# A minibinder against the ribonuclease P protein

The starting design is a 77-residue minibinder that lays its first helix across the target's surface and pairs its first strand with a target strand. The target is the protein component of ribonuclease P from Clostridia. All structures and outcomes here come from computation, not from measurement.

Target sequence: MNKKQRLRKNSDFRRVYNRGKSLASFSLVLYYYPNKENIDYNRFGFSISKKIGKAVVRNKLKRRLREIMRLKTDLKKGYDLVIIVRRPAVNLDYAELRGEVDKLLKRAGLLEKEG

Starting design: DEEEIVFRVFQMLMADILKFNDRNPGLTVEAFPYIDDNGKYKFNAKVFDENGKEIDAEEIKEKREKYQKLLDELLAQ

Predicted starting complex, target first:
Amino acid sequence: MNKKQRLRKNSDFRRVYNRGKSLASFSLVLYYYPNKENIDYNRFGFSISKKIGKAVVRNKLKRRLREIMRLKTDLKKGYDLVIIVRRPAVNLDYAELRGEVDKLLKRAGLLEKEG
Amino acid sequence: DEEEIVFRVFQMLMADILKFNDRNPGLTVEAFPYIDDNGKYKFNAKVFDENGKEIDAEEIKEKREKYQKLLDELLAQ
Repeated sequence: MNKKQRLRKNSDFRRVYNRGKSLASFSLVLYYYPNKENIDYNRFGFSISKKIGKAVVRNKLKRRLREIMRLKTDLKKGYDLVIIVRRPAVNLDYAELRGEVDKLLKRAGLLEKEG
Repeated sequence: DEEEIVFRVFQMLMADILKFNDRNPGLTVEAFPYIDDNGKYKFNAKVFDENGKEIDAEEIKEKREKYQKLLDELLAQ
């Protein structure tokens, strides 16, 4: 994942949380908000609380989520997105985690139409 | 200010939404604050089933109404 595609500043996270739309599920919460600075790409943040598990577990989840988002070629551009991991996500394998992410992105209307 | 109050009340709504999700693992909830045509702060909350169909979930409707009333009271002060 390119450095410019990483949501880094606390103020950027707060803006997404304060002004964005949320989609909440059993295993994940997605927040998203238009990226007014750059409409040509997305920025991604991943929030994984220490309550989720030890550092090894949290880093594994973060790597998987980054890979899922990196490979998502049908994702609409121009958004800041934050994915918050809930405890049940720890029990998901890679394909299940990807499926949960896909469900939220589809419900948010962030996937490009086939056409 | 008003935006801070709206955000704080919205986070209270989100906490209840996450509890609902714990009891309803197949459902998804969309939620966000917005400003209506009259300039009033509102909360949207919609529930979708596993197939992505919007459903009428009484618990979420009641929570949205509860926190809407609280927001209205706090902003009127």

Along the binder's first helix, E3 forms a salt bridge with target R19, and F7 rests against target Y17 and N18. Farther on, binder L18 and D22 meet target R86, and binder N21 lies against target A24 and S25. In the following loop, binder P25 touches target F26.

The strands pair through backbone hydrogen bonds from binder V29 and A31 to target A24 and S22, respectively. Binder T28 and E30 contact target L23, and binder F32 lies along target K21. Binder F48 and G52 reach R107 on a target helix.

Each mutant is made from, and compared with, the best design so far, called the template.

## The first helix and the paired strands

The first mutant carries L18→D. This helix leucine lies against target R86 and also hydrogen-bonds to it through the backbone. The result is a large predicted loss, and the binder can no longer be placed reliably on the target. Aspartate might seem a natural partner for arginine, but it is shorter than leucine and costly to remove from water. The site probably needs nonpolar bulk more than it needs added charge.

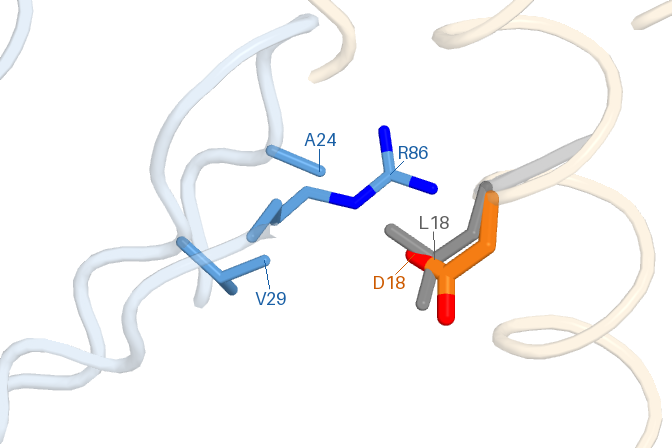
L18→D laid onto the template's pose near target A24, V29 and R86, with the old side chain gray, the new one orange and target residues blue. Only one of the repeated predictions is pictured each time, with dashes for its possible hydrogen bonds; only those that persist from model to model count as bonds in the text.

On the binder's first strand, E30→R replaces a glutamate that contacts target L23. Predicted affinity is far lower, and no dependable arrangement of the complex emerges. Reversing the charge may bring repulsion from nearby basic residues such as target R107, although the glutamate had no salt bridge to lose.

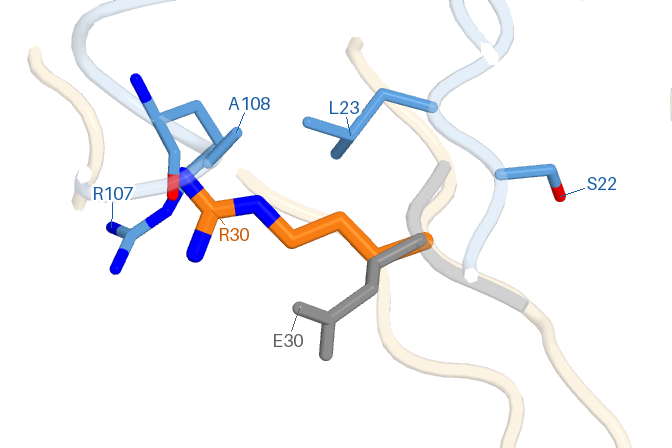
E30→R superimposed on the template's pose, beside target S22, L23, R107 and A108.

The next mutant combines Q11→M with L18→D in the first helix. Q11 only grazes target Y31, while L18 leans on target R86. Computed binding goes down sharply, leaving the binder's position uncertain. Because L18→D causes a large loss alone, the pair reveals little about methionine at position 11, except that it does not rescue the aspartate.

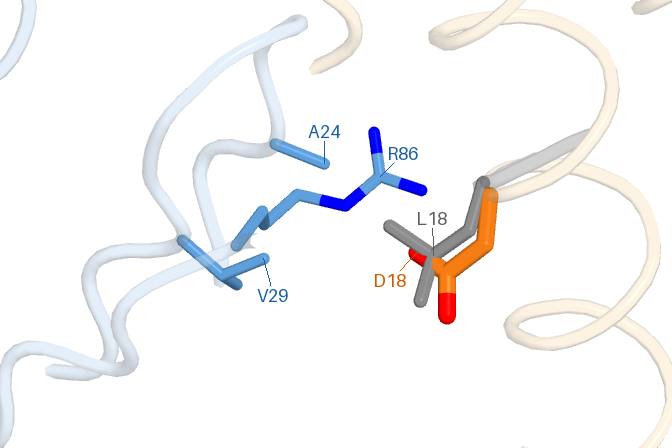
The L18→D substitution of the double mutant, overlaid on the template's pose near target A24, V29 and R86.

D22→E lengthens the helix residue that forms a salt bridge with target R86, keeping its charge. The predicted loss is large, and the model settles on no clear binding mode. One added methylene may carry the carboxylate past its best position, which suggests that geometry matters here as well as charge.

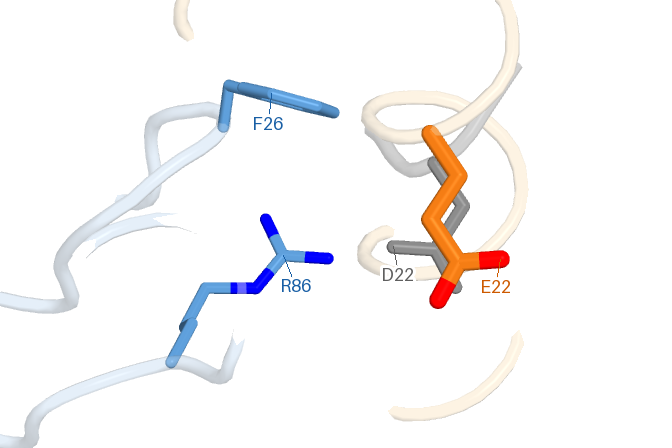
D22→E with target F26 and R86.

N21→Y and V29→N are made together. Binder N21 touches target A24 and S25 from the helix, and binder V29 pairs its backbone with that of target A24. Predicted affinity falls steeply, with no trustworthy structure from which to read new contacts. Tyrosine may crowd the target, and asparagine is a poorer strand former than valine, but this mutant cannot separate the two effects.

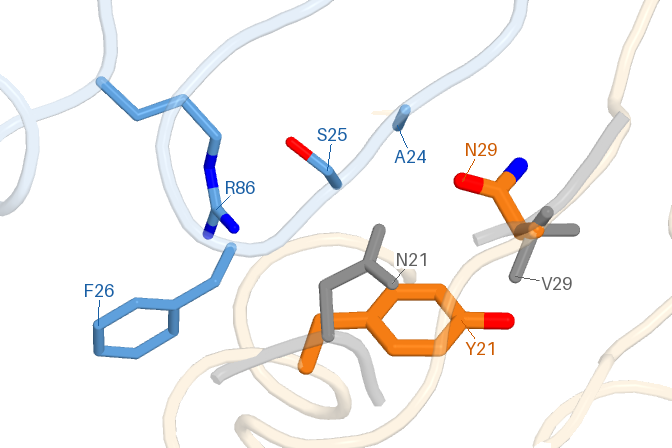
N21→Y and V29→N near target A24, S25, F26 and R86.

## The strand beside target L23, and the helix beside target R86

T28→Q changes a residue of the binder's first strand that sits against target L23. Computed binding drops a long way, and the mutant has no well-defined placement. Threonine branches at its β-carbon, a shape that favors an extended backbone. Glutamine gives up that branch and extends a flexible polar group toward a leucine, and either change could be responsible.

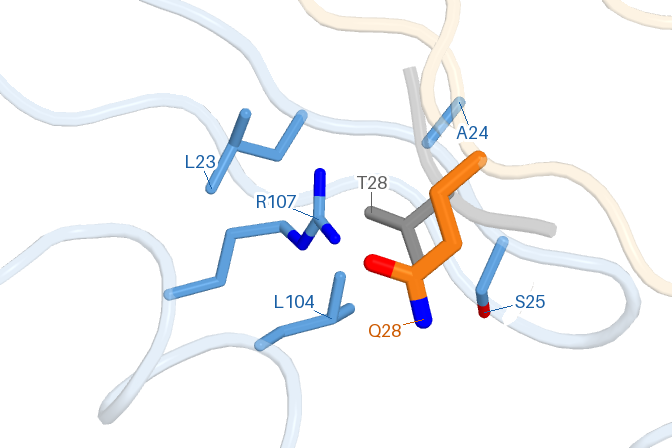
T28→Q among target L23, A24, S25, L104 and R107.

T28→I replaces the same threonine next to target L23. This is a predicted gain, and the mutant becomes the template. Isoleucine keeps the contact with target L23 and also reaches K103 and L104 on the target helix. It retains the β-branch while exchanging a hydroxyl for hydrocarbon, so it probably supports the strand and covers the nonpolar patch more fully.

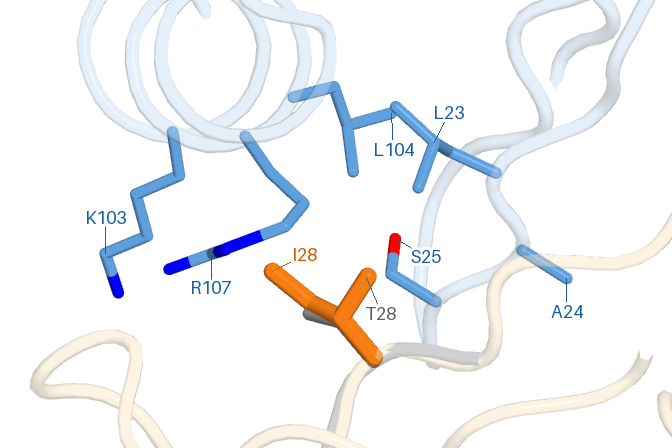
T28→I with target L23, K103, L104 and R107.

L18→D is now made in the template carrying I28, again removing the leucine that contacts target R86. Predicted affinity is once more far lower, and the complex cannot be modelled with confidence. The added contacts on the strand apparently do not offset an aspartate at this helix position.

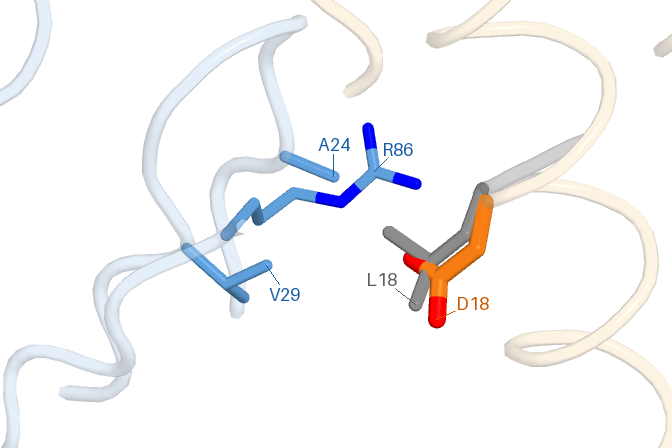
L18→D laid onto the pose of the I28 template, near target A24, V29 and R86.

## The second strand and the contacts with the target's helices

N44→S alters a residue on the binder's second strand that has no lasting contact with the target. Computed binding is essentially unchanged, and the template keeps N44. Serine makes no consistent contact either, so this exchange of small polar side chains seems to matter little to the interface.

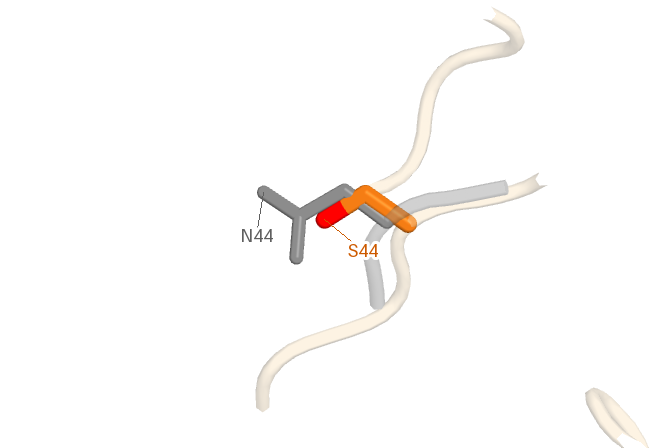
N44→S, with no target residue close enough to be drawn.

F7→T removes the aromatic ring that the first helix presses against target Y17 and N18. A large predicted loss follows. Threonine still touches target N18 and gains a hydrogen bond to it, but the contact with Y17 disappears and the binder shifts on the target. The new bond, which must compete with water, is probably a poor trade for the broad surface of a ring.

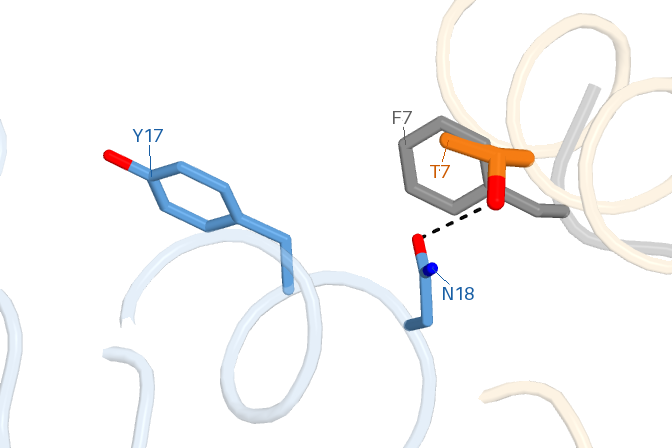
F7→T beside target Y17 and N18.

I28→E puts a charge where the template's isoleucine meets target L23, K103 and L104. Predicted affinity is much lower. The glutamate leaves that patch, touching target S25 and forming a salt bridge with target R107. Elsewhere, binder N21 loses target A24, and binder G52 loses its backbone hydrogen bond to R107. New contacts link binder E4, F7 and F10 to target R14, N18 and Y31, respectively, without making up the difference. Taken together, the substitutions at position 28 suggest a preference for a branched, nonpolar side chain over a long polar one.

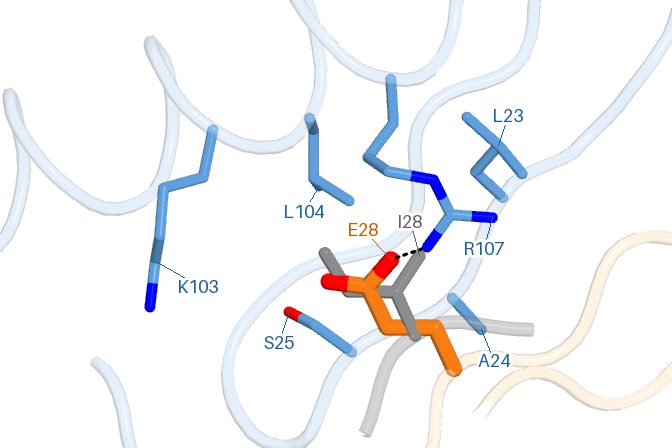
I28→E among target L23, S25, K103, L104 and R107.

## The binder's helices and the edge at target R107

M14→N changes a methionine of the first helix that rests on target S22. Computed binding goes down greatly, and the binder's location becomes unclear. Methionine is long, flexible and largely nonpolar, which suits it to filling space between a helix and a sheet. The shorter asparagine may leave a gap or bury an amide without a partner.

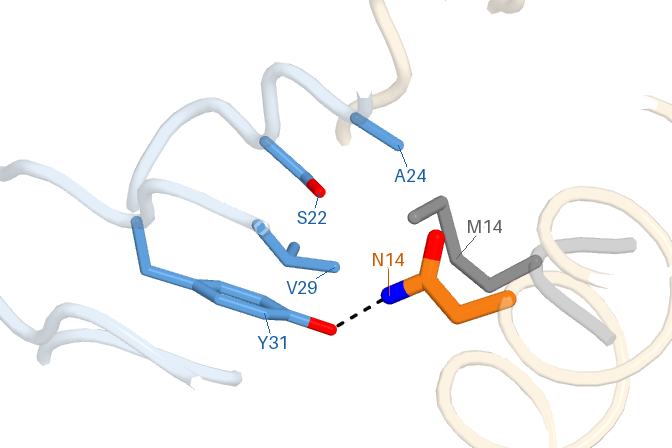
M14→N near target S22, A24, V29 and Y31.

Y67→R lies in the binder's second helix, where the tyrosine makes no persistent contact with the target. Predicted affinity is higher, and R67 joins I28 in the template. The arginine has no regular partner on the target either, so the contacts do not explain the gain.

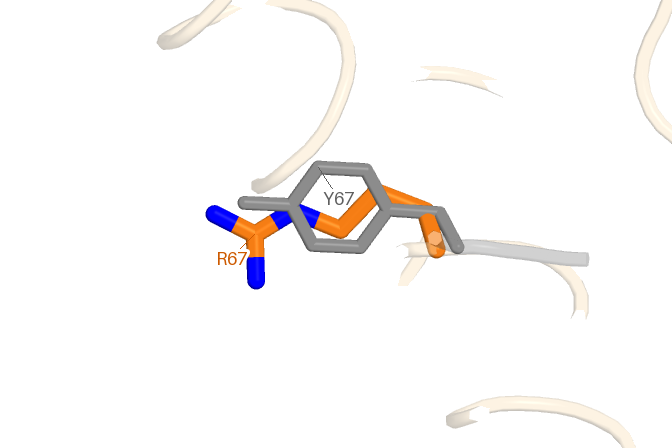
Y67→R, with no target residue near enough to appear.

The next mutant pairs N21→V with F48→Y. In the template, binder N21 touches target S25, and binder F48 lies against target R107. Computed binding goes up, and both substitutions are carried forward. Each new side chain keeps its predecessor's partner, while binder L18 loses its backbone hydrogen bond to target R86. Valine offers a compact nonpolar surface, and tyrosine preserves an aromatic face for the arginine while adding a hydroxyl. Either might help, but neither is tested alone, so the gain belongs to the pair.

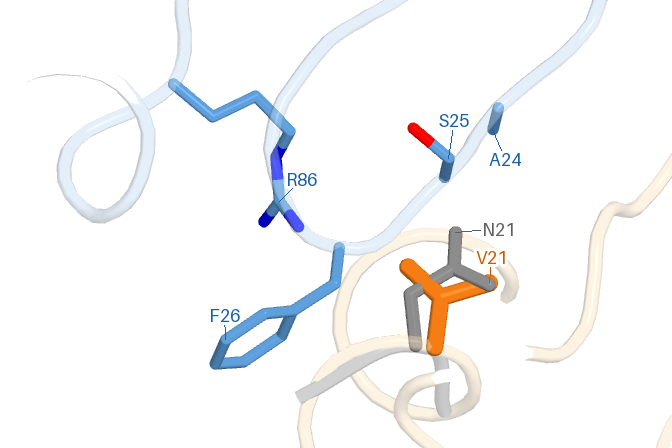
The N21→V substitution of the double mutant, near target A24, S25, F26 and R86.

## The strand opposite target K21 and A24

F32→E replaces the ring that lies along target K21. The outcome is a large predicted loss. Glutamate stays in contact with the lysine and forms a salt bridge with it. Contacts also change along the helix, where binder F10 picks up target Y17 and Y31, and binder M14 trades target S22 for Y31. A ring covering the lysine's hydrocarbon stem may be worth more than an ion pair at its tip, though the changes along the helix could also contribute.

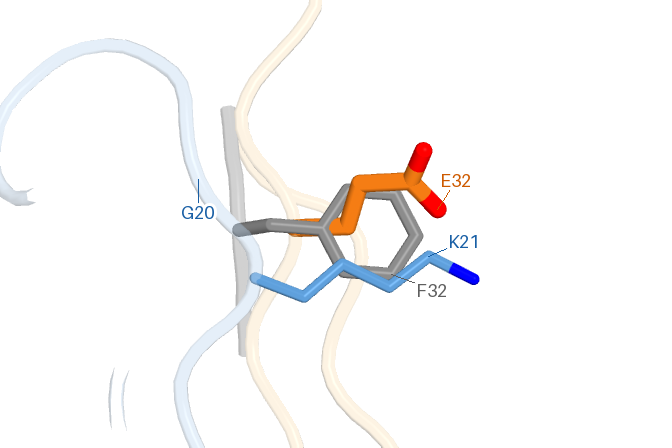
F32→E beside target G20 and K21.

V29→Y enlarges the binder residue whose backbone pairs with target A24. Predicted affinity is far lower, so the template keeps its valine. The backbone hydrogen bond survives, and the contacts offer no direct explanation. A compact β-branched side chain may be needed to seat the strand against the rest of the binder, an idea also consistent with the earlier double mutant containing V29→N.

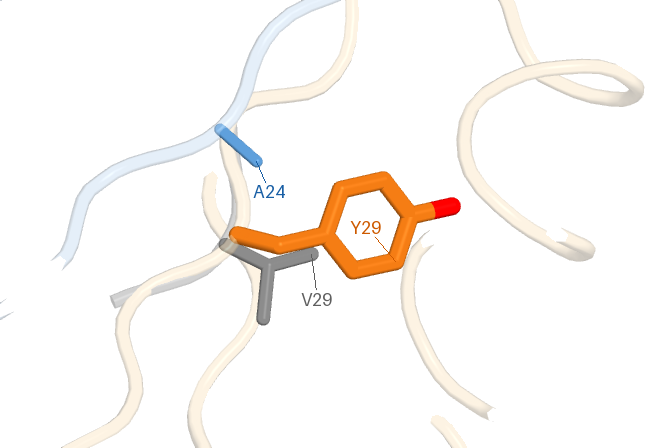
V29→Y next to target A24.

## The whole interface

The best design carries N21→V, T28→I, F48→Y and Y67→R. Its predicted affinity is far higher than that of the starting design, and its interface is modelled with confidence.

Final design: DEEEIVFRVFQMLMADILKFVDRNPGLIVEAFPYIDDNGKYKFNAKVYDENGKEIDAEEIKEKREKRQKLLDELLAQ

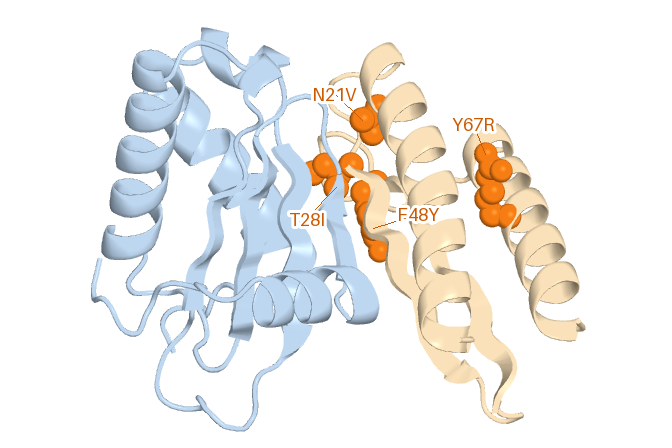
The final complex, with the target pale blue, the binder pale orange and the side chains that differ from the start as orange spheres.

The predictions favor a binder whose strand pairs with target S22 and A24 through the backbones of positions 31 and 29. Along that strand they favor a branched hydrophobic residue at 28 to cover target L23 and L104, valine at 29, glutamate over arginine at 30, and an aromatic ring at 32 against target K21.

On the first helix, the preferred side chains are an aromatic at 7 for target Y17 and N18, nonpolar residues at 14 and 18 for target S22 and R86, and the short acid aspartate at 22, also for R86. Binder V21 and Y48, facing target S25 and R107, are favored as a pair, and R67 is favored for no evident reason. In the final model, binder E3 and E4 form salt bridges with target R19 and R14, and binder P25 and G52 contact target F26 and R107, but no mutant tests these positions.

The predictions disfavor long polar side chains at binder position 28, tyrosine at 29, and polar or charged replacements for the nonpolar residues at 7, 14, 18 and 32. Although this face of the target is rich in arginine and lysine, computed binding falls each time a hydrophobic contact residue is exchanged for an acid, even when a new salt bridge forms.